The target is a nucleotide-diphospho-sugar transferase domain-containing protein from a viral metagenome.

Target sequence: MRIVCMTNDAQLPMMKNMLNSAMKSGFPMSLFHCYLLSSDKEAATYSTPAFRQITIRKLEVILENMCQDSQVLWIDNDIVLFENCLADIMRYPGSFVMQDDLWGACTGFFLVRRSRNTLLTIQNSIEYLKLRPHGVENDQHAFNAVKKGVWGIFVTLLPQDEYPNGKVYFDDNRTSKARMVHSNYLAKTADKVQRFKDINLWDESDTAFELVNKYFI

Starting minibinder sequence: GYYEKIKKLYEERDSYPSLEEFQKELVKVFSELLDKVEGEAQAKYLKYFDRIVNLYLYVKHEKVDDPEEIKKVREKLRDVIESALKDLKKDE

The predicted pose of the binder on its target:
């Protein structure tokens, strides 16, 4: 199995914070495969909203890594890990084991098990986004839409108290069982950074980043 | 408007070389509609778009060529399109 994440230059401090939280929590850092987007590819994003091209690249990276390992855990940059939850996540059944984002399954934190049908689900998510070149839909919307069209897909949602999204953790103050927190439900990166700093969950040092597998794309 | 555009597209469905080519144009027109609507109207038409895309991707990836499967897909598309036209008639 492997753990996969991706960032551009703007989000690199956020990824370093996530990686440092994983290291402090006892994750095997050799399982991490971190993808660093070159700023030189910005010209390809202007014909489509920049965020849409980044979300397409995210799904492509996931698909590539599914070809290398039978189990892939994706972790978004705006996540802080409190403990090594790998064994707990891997005990759940299903094709996808995903954070519950209330309105749908979260593509910011999930385990996928490689099969013809999970590969097709990721590929269909990419194609969905390409069919909406001017839309505001992200990878999570695309996934939740296309999973309904693929046979033999079973999505297991992780418990909200143990794997909270930003609303459950920060707004609803359901923190006591949390194994991690995902700072979604904030639009601006600066607000996410400040939120983590305010509760002493910010470390952007290179310590964990030096321990992981790195790929420049 | 989009009522007339989608109605005409459906009436001309048999002029396309294949079901997949018809579906490709249908996806394009619904994507354009979505770019022009907001709020609750967008959520409504997004549900139709998602169903249309799933049928398109099914035909494309499974290379559907069985006449009975093609008929079933065309019936599902008709149902989605008729529902969307009913809503468009009210909204436009």
């Amino acid at each position: 199995m492997r753990i996969v994440c991706m960032t551009n230059d703007a989000q690199l401090p956020m990824m370093k914070n996530m990686l440092n939280s994983a290291m402090k929590s006892g994750f095997p850092m050799s399982l991490f495969h971190c993808y660093l987007l070159s700023s030189d590819k910005e010209a390809a994003t202007y014909s489509t909203p920049a965020f849409r091209q980044i979300t397409i690249r995210k799904l492509e990276v996931i698909l590539e890594n599914m070809c290398q390992d039978s189990q892939v855990l994706w972790i978004d940059n705006d996540i802080v890990l409190f403990e090594n939850c790998l064994a707990d996540i891997m005990r759940y059944p299903g094709s996808f084991v995903m954070q519950d984002d209330l309105w749908g399954a979260c593509t910011g934190f999930f385990l996928v098990r490689r099969s013809r049908n999970t590969l097709l689900t990721i590929q269909n998510s990419i194609e969905y986004l390409k069919l909406r070149p001017h839309g505001v839909e992200n990878d999570q919307h695309a996934f939740n839409a296309v999973k309904k069209g693929v046979w033999g897909i079973f999505v297991t949602l992780l418990p909200q108290d143990e794997y909270p999204n930003g609303k459950v953790y920060f707004d609803d103050n359901r923190t006591s069982k949390a194994r991690m927190v995902h700072s979604n439900y904030l639009a601006k990166t600066a607000d996410k950074v400040q939120r983590f700093k305010d509760i002493n969950l910010w470390d952007e040092s290179d310590t964990a980043f030096e321990l992981v597998n790195k790929y420049f794309i | 408007g989009y009522y007339e555009k989608i109605k005409k597209l459906y009436e001309e469905r048999d002029s396309y070389p294949s079901l997949e080519e018809f579906q490709k144009e249908l996806v394009k027109v619904f994507s354009e509609l979505l770019d022009k609507v907001e709020g609750e109207a967008q959520a409504k038409y997004l549900k139709y778009f998602d169903r249309i895309v799933n049928l398109y991707l099914y035909v494309k990836h499974e290379k559907v060529d069985d006449p009975e499967e093609i008929k079933k897909v065309r019936e599902k598309l008709r149902d989605v399109i008729e529902s969307a036209l009913k809503d468009l008639k009210k909204d436009e």

Every structure described here, and every gain, loss or tie, is a computational estimate rather than a measurement.

## Mutant 1: V27I

V27I, in the binder's second helix, left predicted binding essentially unchanged. Valine lay against the target's L131, and isoleucine, one methylene larger, made the same hydrophobic contact. The starting sequence remained the working design.

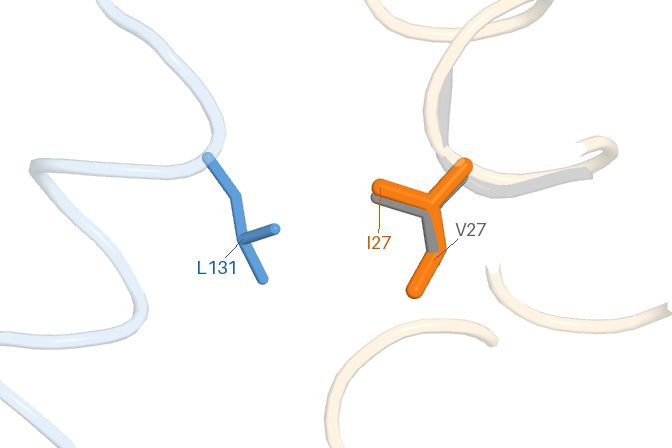
V27I beside target L131, with the old side chain in gray, the new one in orange and the target in blue. These views use one predicted model apiece and draw its polar contacts as dashes; the discussion ignores those that don't recur across predictions.

## Mutant 2: L9V

The L9V mutant was predicted to bind worse and was dropped. Neither residue at this first-helix position had a lasting contact with the target, so the interface offered no explanation. Valine is shorter and less suited to a helix, and may have weakened the binder's own fold.

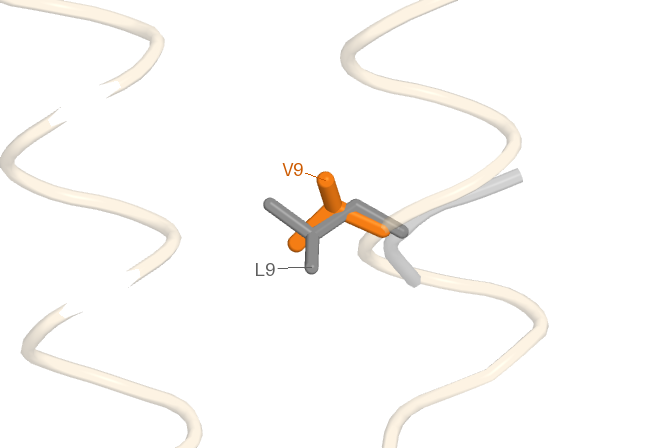
L9V, with no target residue near enough to show.

## Mutant 3: D35Q

D35Q came out ahead in the prediction and became the working design. The aspartate, in helix 2, had formed a salt bridge with R132 in a target loop, whereas the longer, neutral glutamine rested against H134. The binder's S31 also lost its hydrogen bonds to R132. Perhaps reaching H134 was worth more than those polar links, which must compete with water.

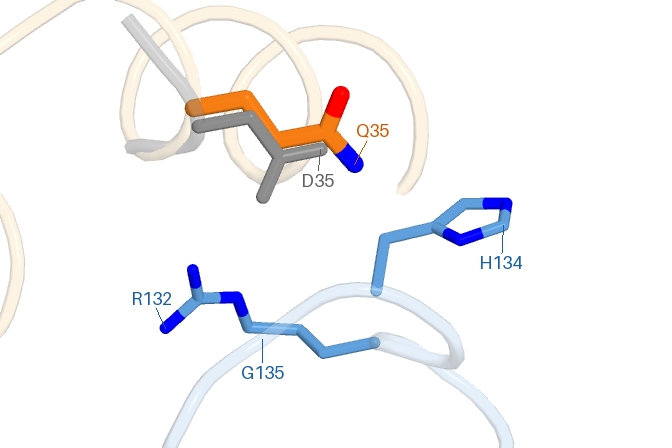
D35Q with target R132, H134 and G135.

## Mutant 4: S31G and D50N

Together, S31G and D50N were predicted to bind far worse and were discarded. In helix 2, S31 had hydrogen-bonded to the backbone of target L131; in helix 3, D50 had hydrogen-bonded to target Y128 and sat against that ring and A145. The mutant could not be placed reliably on the target. Glycine removes a hydroxyl and loosens helices, while asparagine removes a charge, so either could have been responsible.

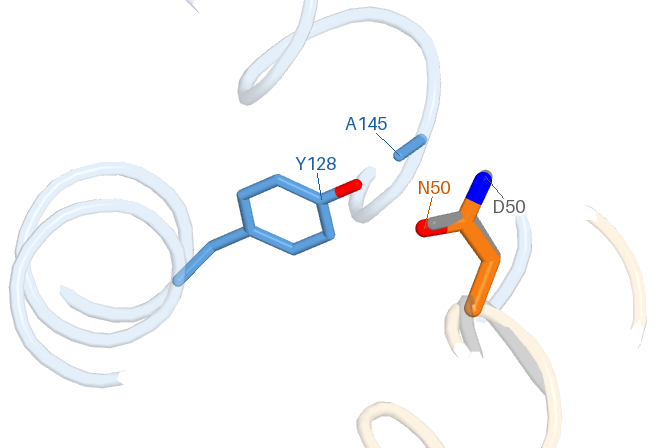
D50N overlaid on the earlier design's pose, with target Y128 and A145.

## Mutant 5: I6V and H61K

Combining I6V with H61K made no appreciable difference to the prediction, and neither was kept. Position 6, in helix 1, lay outside the interface. H61, in helix 3, had touched target L120 and hydrogen-bonded to N124 and E127, while lysine retained only the L120 contact. The histidine's hydrogen bonds therefore seemed dispensable, at least in this pairing.

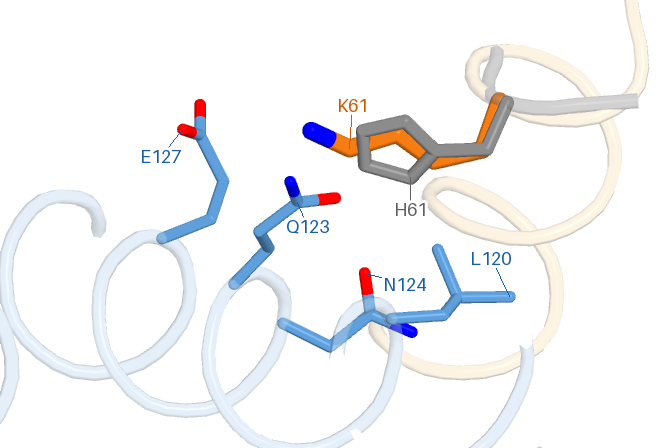
H61K with target L120, Q123, N124 and E127.

## Mutant 6: Q42Y and L46T

With Q42Y and L46T, both in helix 3, the binder was predicted to bind better, and the pair joined D35Q in the working design. Glutamine had only grazed target R132, but tyrosine hydrogen-bonded to both R132 and E137. Leucine 46 had brushed Y128, R132 and E137, and the smaller threonine was similarly marginal against Y128, R132 and H141. The binder's L34 meanwhile eased away from R132.

A rigid ring carrying a hydroxyl out to a charged loop was a plausible source of the gain. Threonine may also have helped by making room, however, and the two were not tested separately.

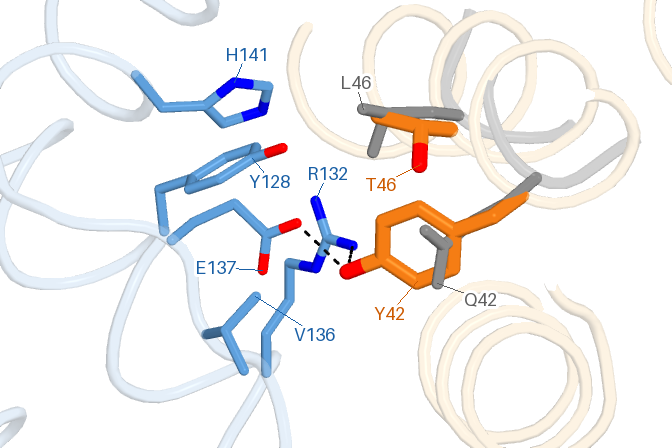
Q42Y and L46T with target Y128, R132, V136, E137 and H141.

## Mutant 7: E75D

E75D came out level with the working design and was not adopted. It shortened a helix 4 side chain while preserving its charge, and neither version engaged the target.

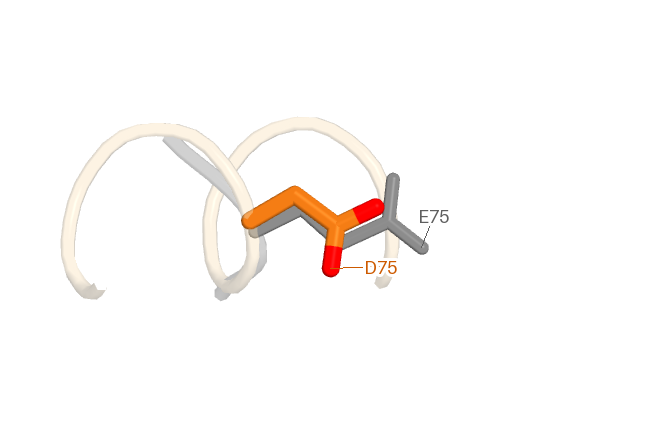
E75D, with no target residue in range.

## Mutant 8: V27I and H61R

Pairing V27I with H61R put the mutant behind in the prediction, so the working design stood. Isoleucine again met target L131. Arginine kept the histidine's L120 contact and its hydrogen bond to N124 but lost the one to E127, and the binder's S31 let go of the L131 backbone.

V27I had been neutral in the starting design, which cast suspicion on arginine or on the combination. The missing E127 bond was an unconvincing cause, since the lysine mutant had lacked it too; a small shift affecting S31 seemed more plausible.

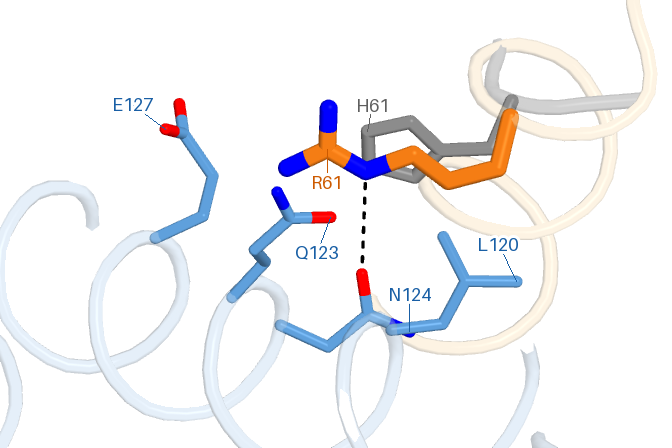
H61R with target L120, Q123, N124 and E127.

## Mutant 9: S15K

Predicted binding was about the same with S15K, which was not carried forward. The substitution added a positive charge to helix 1, where neither serine nor lysine had a regular partner on the target.

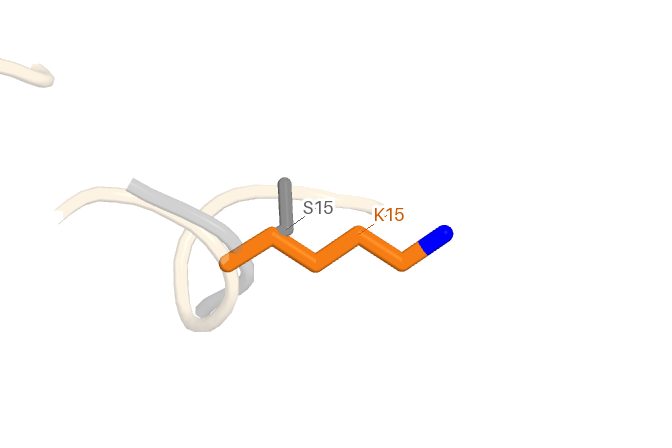
S15K, with no target residue close enough to draw.

## Mutant 10: L57Y

L57Y came out far behind in the prediction and was set aside. The helix 3 leucine had fitted against target N124 and E127. Tyrosine kept those neighbours, reached V146 and G149, and hydrogen-bonded to E127, while the binder's T46 and D50 gained polar links to R132.

However, binder V53 and Y56 both came off target L131, and D50 came off A145. The larger ring probably wedged helix 3 out of its seat, at a cost the new contacts could not repay.

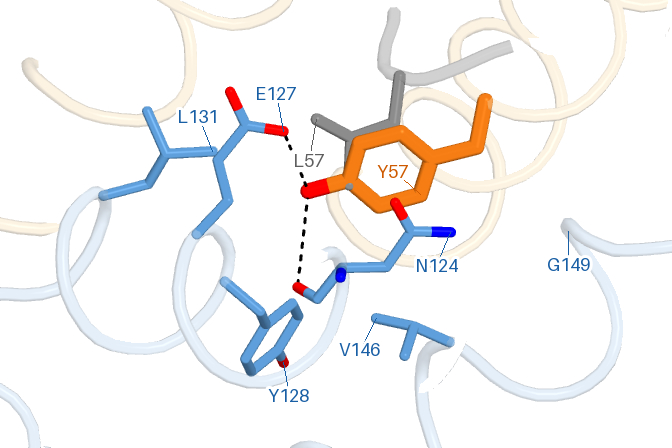
L57Y with target N124, E127, Y128, L131, V146 and G149.

## Mutant 11: K72E

K72E neither helped nor hurt in the prediction, and lysine was retained. This helix 4 position made no sustained contact with the target before or after, which probably explained why even a charge reversal mattered so little.

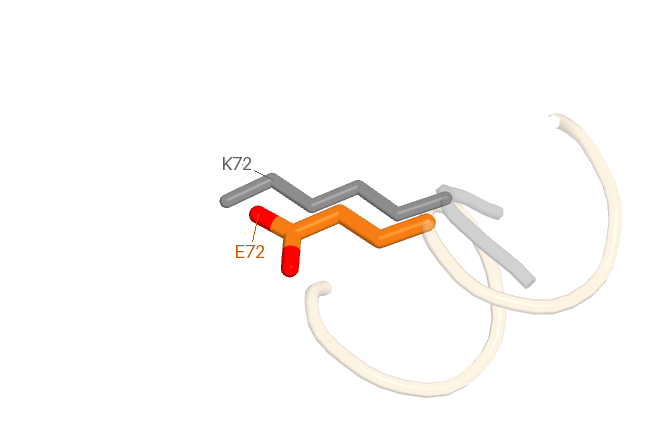
K72E, with no target residue nearby.

## Mutant 12: S31A and N54Q

The mutant carrying S31A and N54Q was predicted to bind worse and went no further. Lacking serine's hydroxyl, alanine lost the hydrogen bond to the backbone of target L131 and only skimmed that residue. In helix 3, glutamine preserved asparagine's hydrogen bond to the A145 backbone but gave up its contact with G149. Short polar side chains may have suited these close approaches to the target's main chain, though the loss could not be assigned to either site.

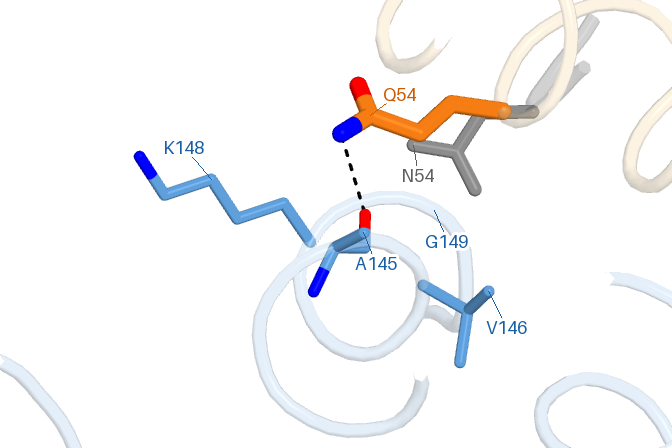
N54Q with target A145, V146, K148 and G149.

## Mutant 13: V80I

For V80I the prediction was effectively a tie, leaving the working design as it was. The binder apparently tolerated the extra methylene in helix 4, where neither side chain took part in the interface.

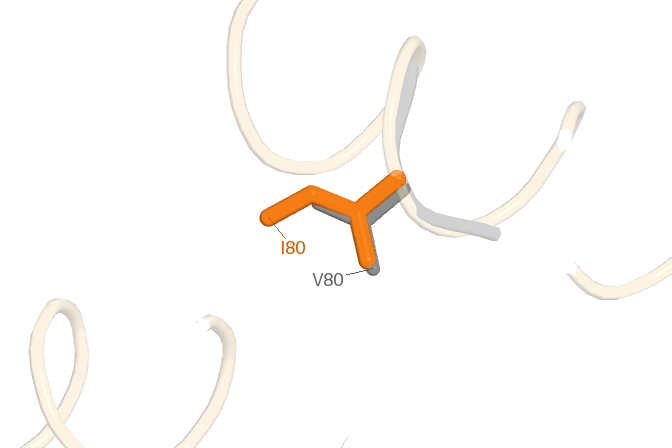
V80I, with no target residue within drawing distance.

## Mutant 14: S31L and N54E

S31L with N54E fell far behind in the prediction and was rejected. Leucine replaced serine's backbone hydrogen bond with glancing contacts to target L131 and R132. Glutamate, which cannot donate a hydrogen bond as asparagine does, left A145 for K148 and G149, bonding to the latter's backbone.

Binder D50 gained a hydrogen bond to target H141, but Q35 lost H134 and Y56 lost L131. Such scattered changes suggested that one or both larger side chains had displaced the binder.

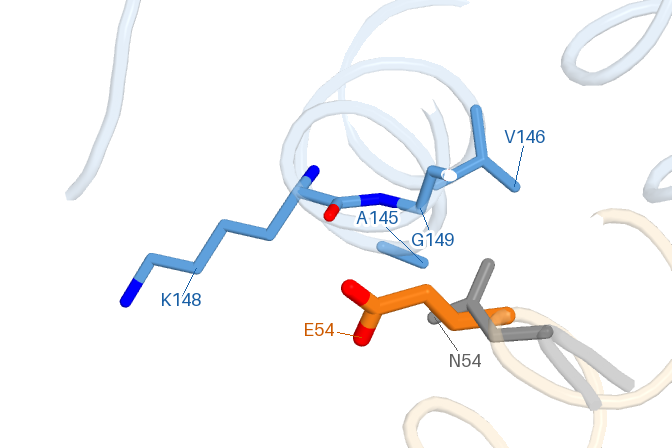
N54E with target A145, V146, K148 and G149.

## Mutant 15: D50F

D50F was predicted to bind much worse, and aspartate stayed. No dependable binding arrangement emerged for the mutant. Phenylalanine could not reproduce the hydrogen bond to target Y128 and was probably too bulky for the space beside A145. Since this substitution was made alone, it strengthened the suspicion that D50N had contributed to the loss in mutant 4.

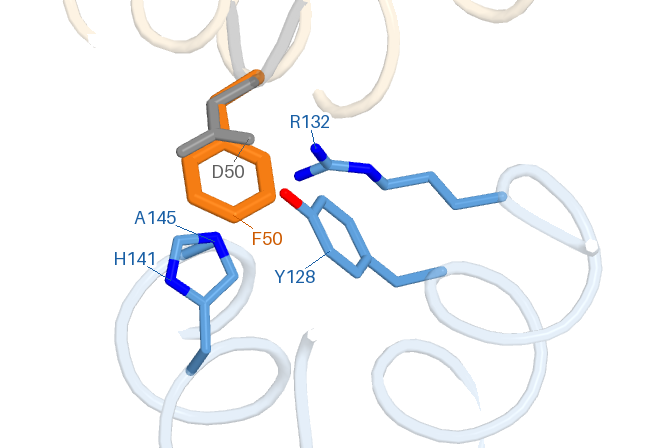
D50F overlaid on the earlier design's pose, with target Y128, R132, H141 and A145.

## Mutant 16: L34F and T46V

The combination of L34F and T46V came out far behind in the prediction and was not retained. In helix 2, phenylalanine pressed against target R132, which leucine had scarcely reached. Valine, similar to threonine in shape but without its hydroxyl, kept only a faint contact with Y128. The binder's Y42 lost its hydrogen bond to R132, perhaps because the new ring crowded the arginine, although the loss of polarity at position 46 could also have mattered.

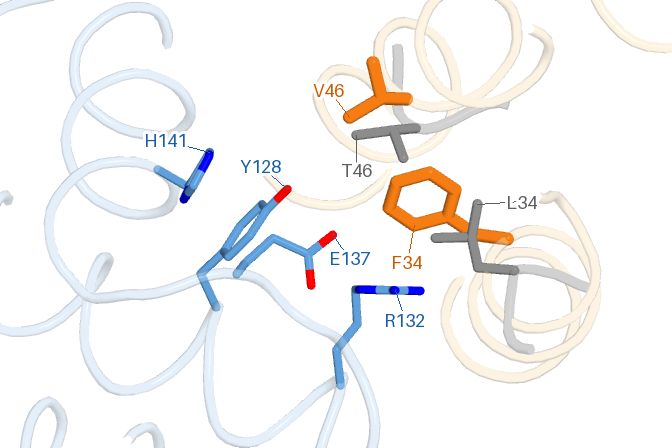
L34F and T46V with target Y128, R132, E137 and H141.

## Mutant 17: F49E

On its own, F49E was predicted to bind far worse, so phenylalanine remained. Its ring, in helix 3, had lain against target Y128 and R132. Glutamate abandoned Y128 and formed a salt bridge with R132, as did the neighbouring D50. At the same time, binder V27 and S31 lost their hold on L131, and D50 no longer nestled against Y128. The aromatic ring appeared to organize this whole patch in a way that charge pairing could not replace.

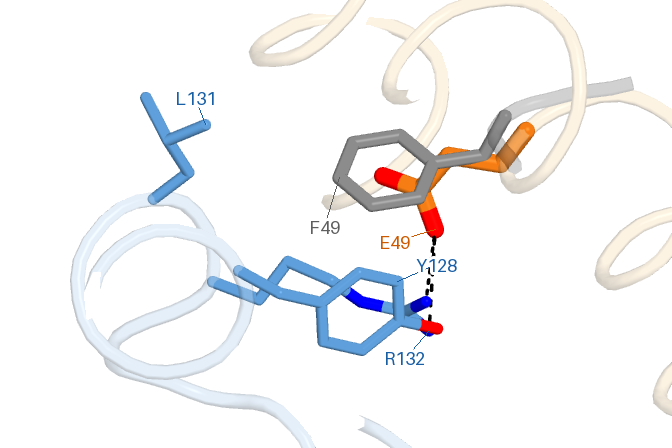
F49E with target Y128, L131 and R132.

## Mutant 18: Y42W and N54Y

Y42W together with N54Y was predicted to bind far worse and was discarded, with no trustworthy placement on the target. Tryptophan lacked the hydroxyl through which Y42 could bond to target R132 and E137. Tyrosine at 54 put a large ring where asparagine had approached the backbone at A145 and G149. Either change might have unseated the binder.

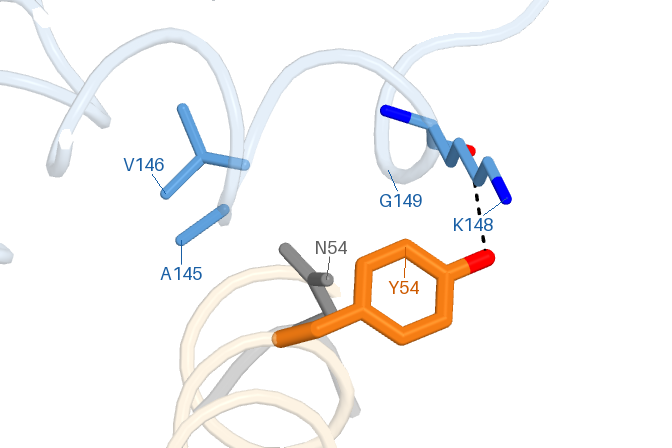
N54Y overlaid on the earlier design's pose, with target A145, V146, K148 and G149.

## The final design and what the target favors

The best design was mutant 6, carrying D35Q, Q42Y and L46T. It was predicted to bind far better than the starting design, with a confidently modelled interface.

Final sequence: GYYEKIKKLYEERDSYPSLEEFQKELVKVFSELLQKVEGEAYAKYTKYFDRIVNLYLYVKHEKVDDPEEIKKVREKLRDVIESALKDLKKDE

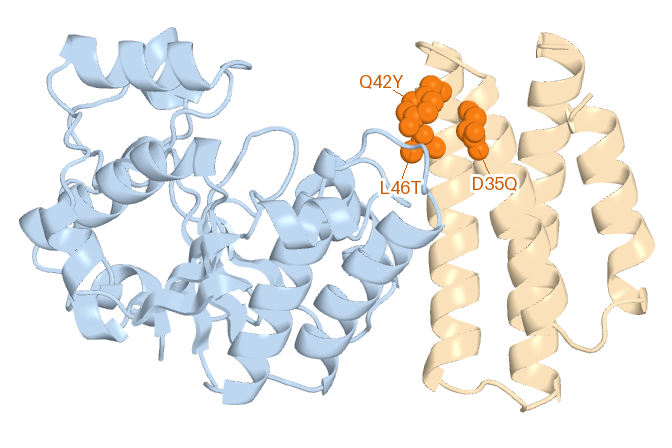
The final complex, with the target in pale blue, the binder in pale orange and the side chains changed from the start as orange spheres.

The predictions favored a snug fit of binder helices 2 and 3 around target Y128 and L131. That meant an aromatic F49 against Y128, V27 (or isoleucine), V53 and Y56 against L131, and leucine rather than a bulky ring at 57. They also favored short polar side chains: D50 for the hydrogen bond to Y128, and S31 and N54 for bonds to the target backbone, although those last two were changed only alongside other substitutions.

Along the target loop from R132 to E137, the preferred residues were neutral and polar, with Q35 against H134 and Y42 bonding to R132 and E137, accompanied by T46. Farther along helix 3, binder K60 and E62 formed salt bridges with target E127 and R116, but were never varied. Position 61 tolerated lysine, while arginine was suspect. Away from the interface, most substitutions were neutral, though leucine was preferred to valine at 9.

The predictions argued against extra bulk at 50 and 57, and less directly at 31, 34 and 54. Above all, they disfavored trading the close fit around Y128 and L131 for new hydrogen bonds or salt bridges to R132.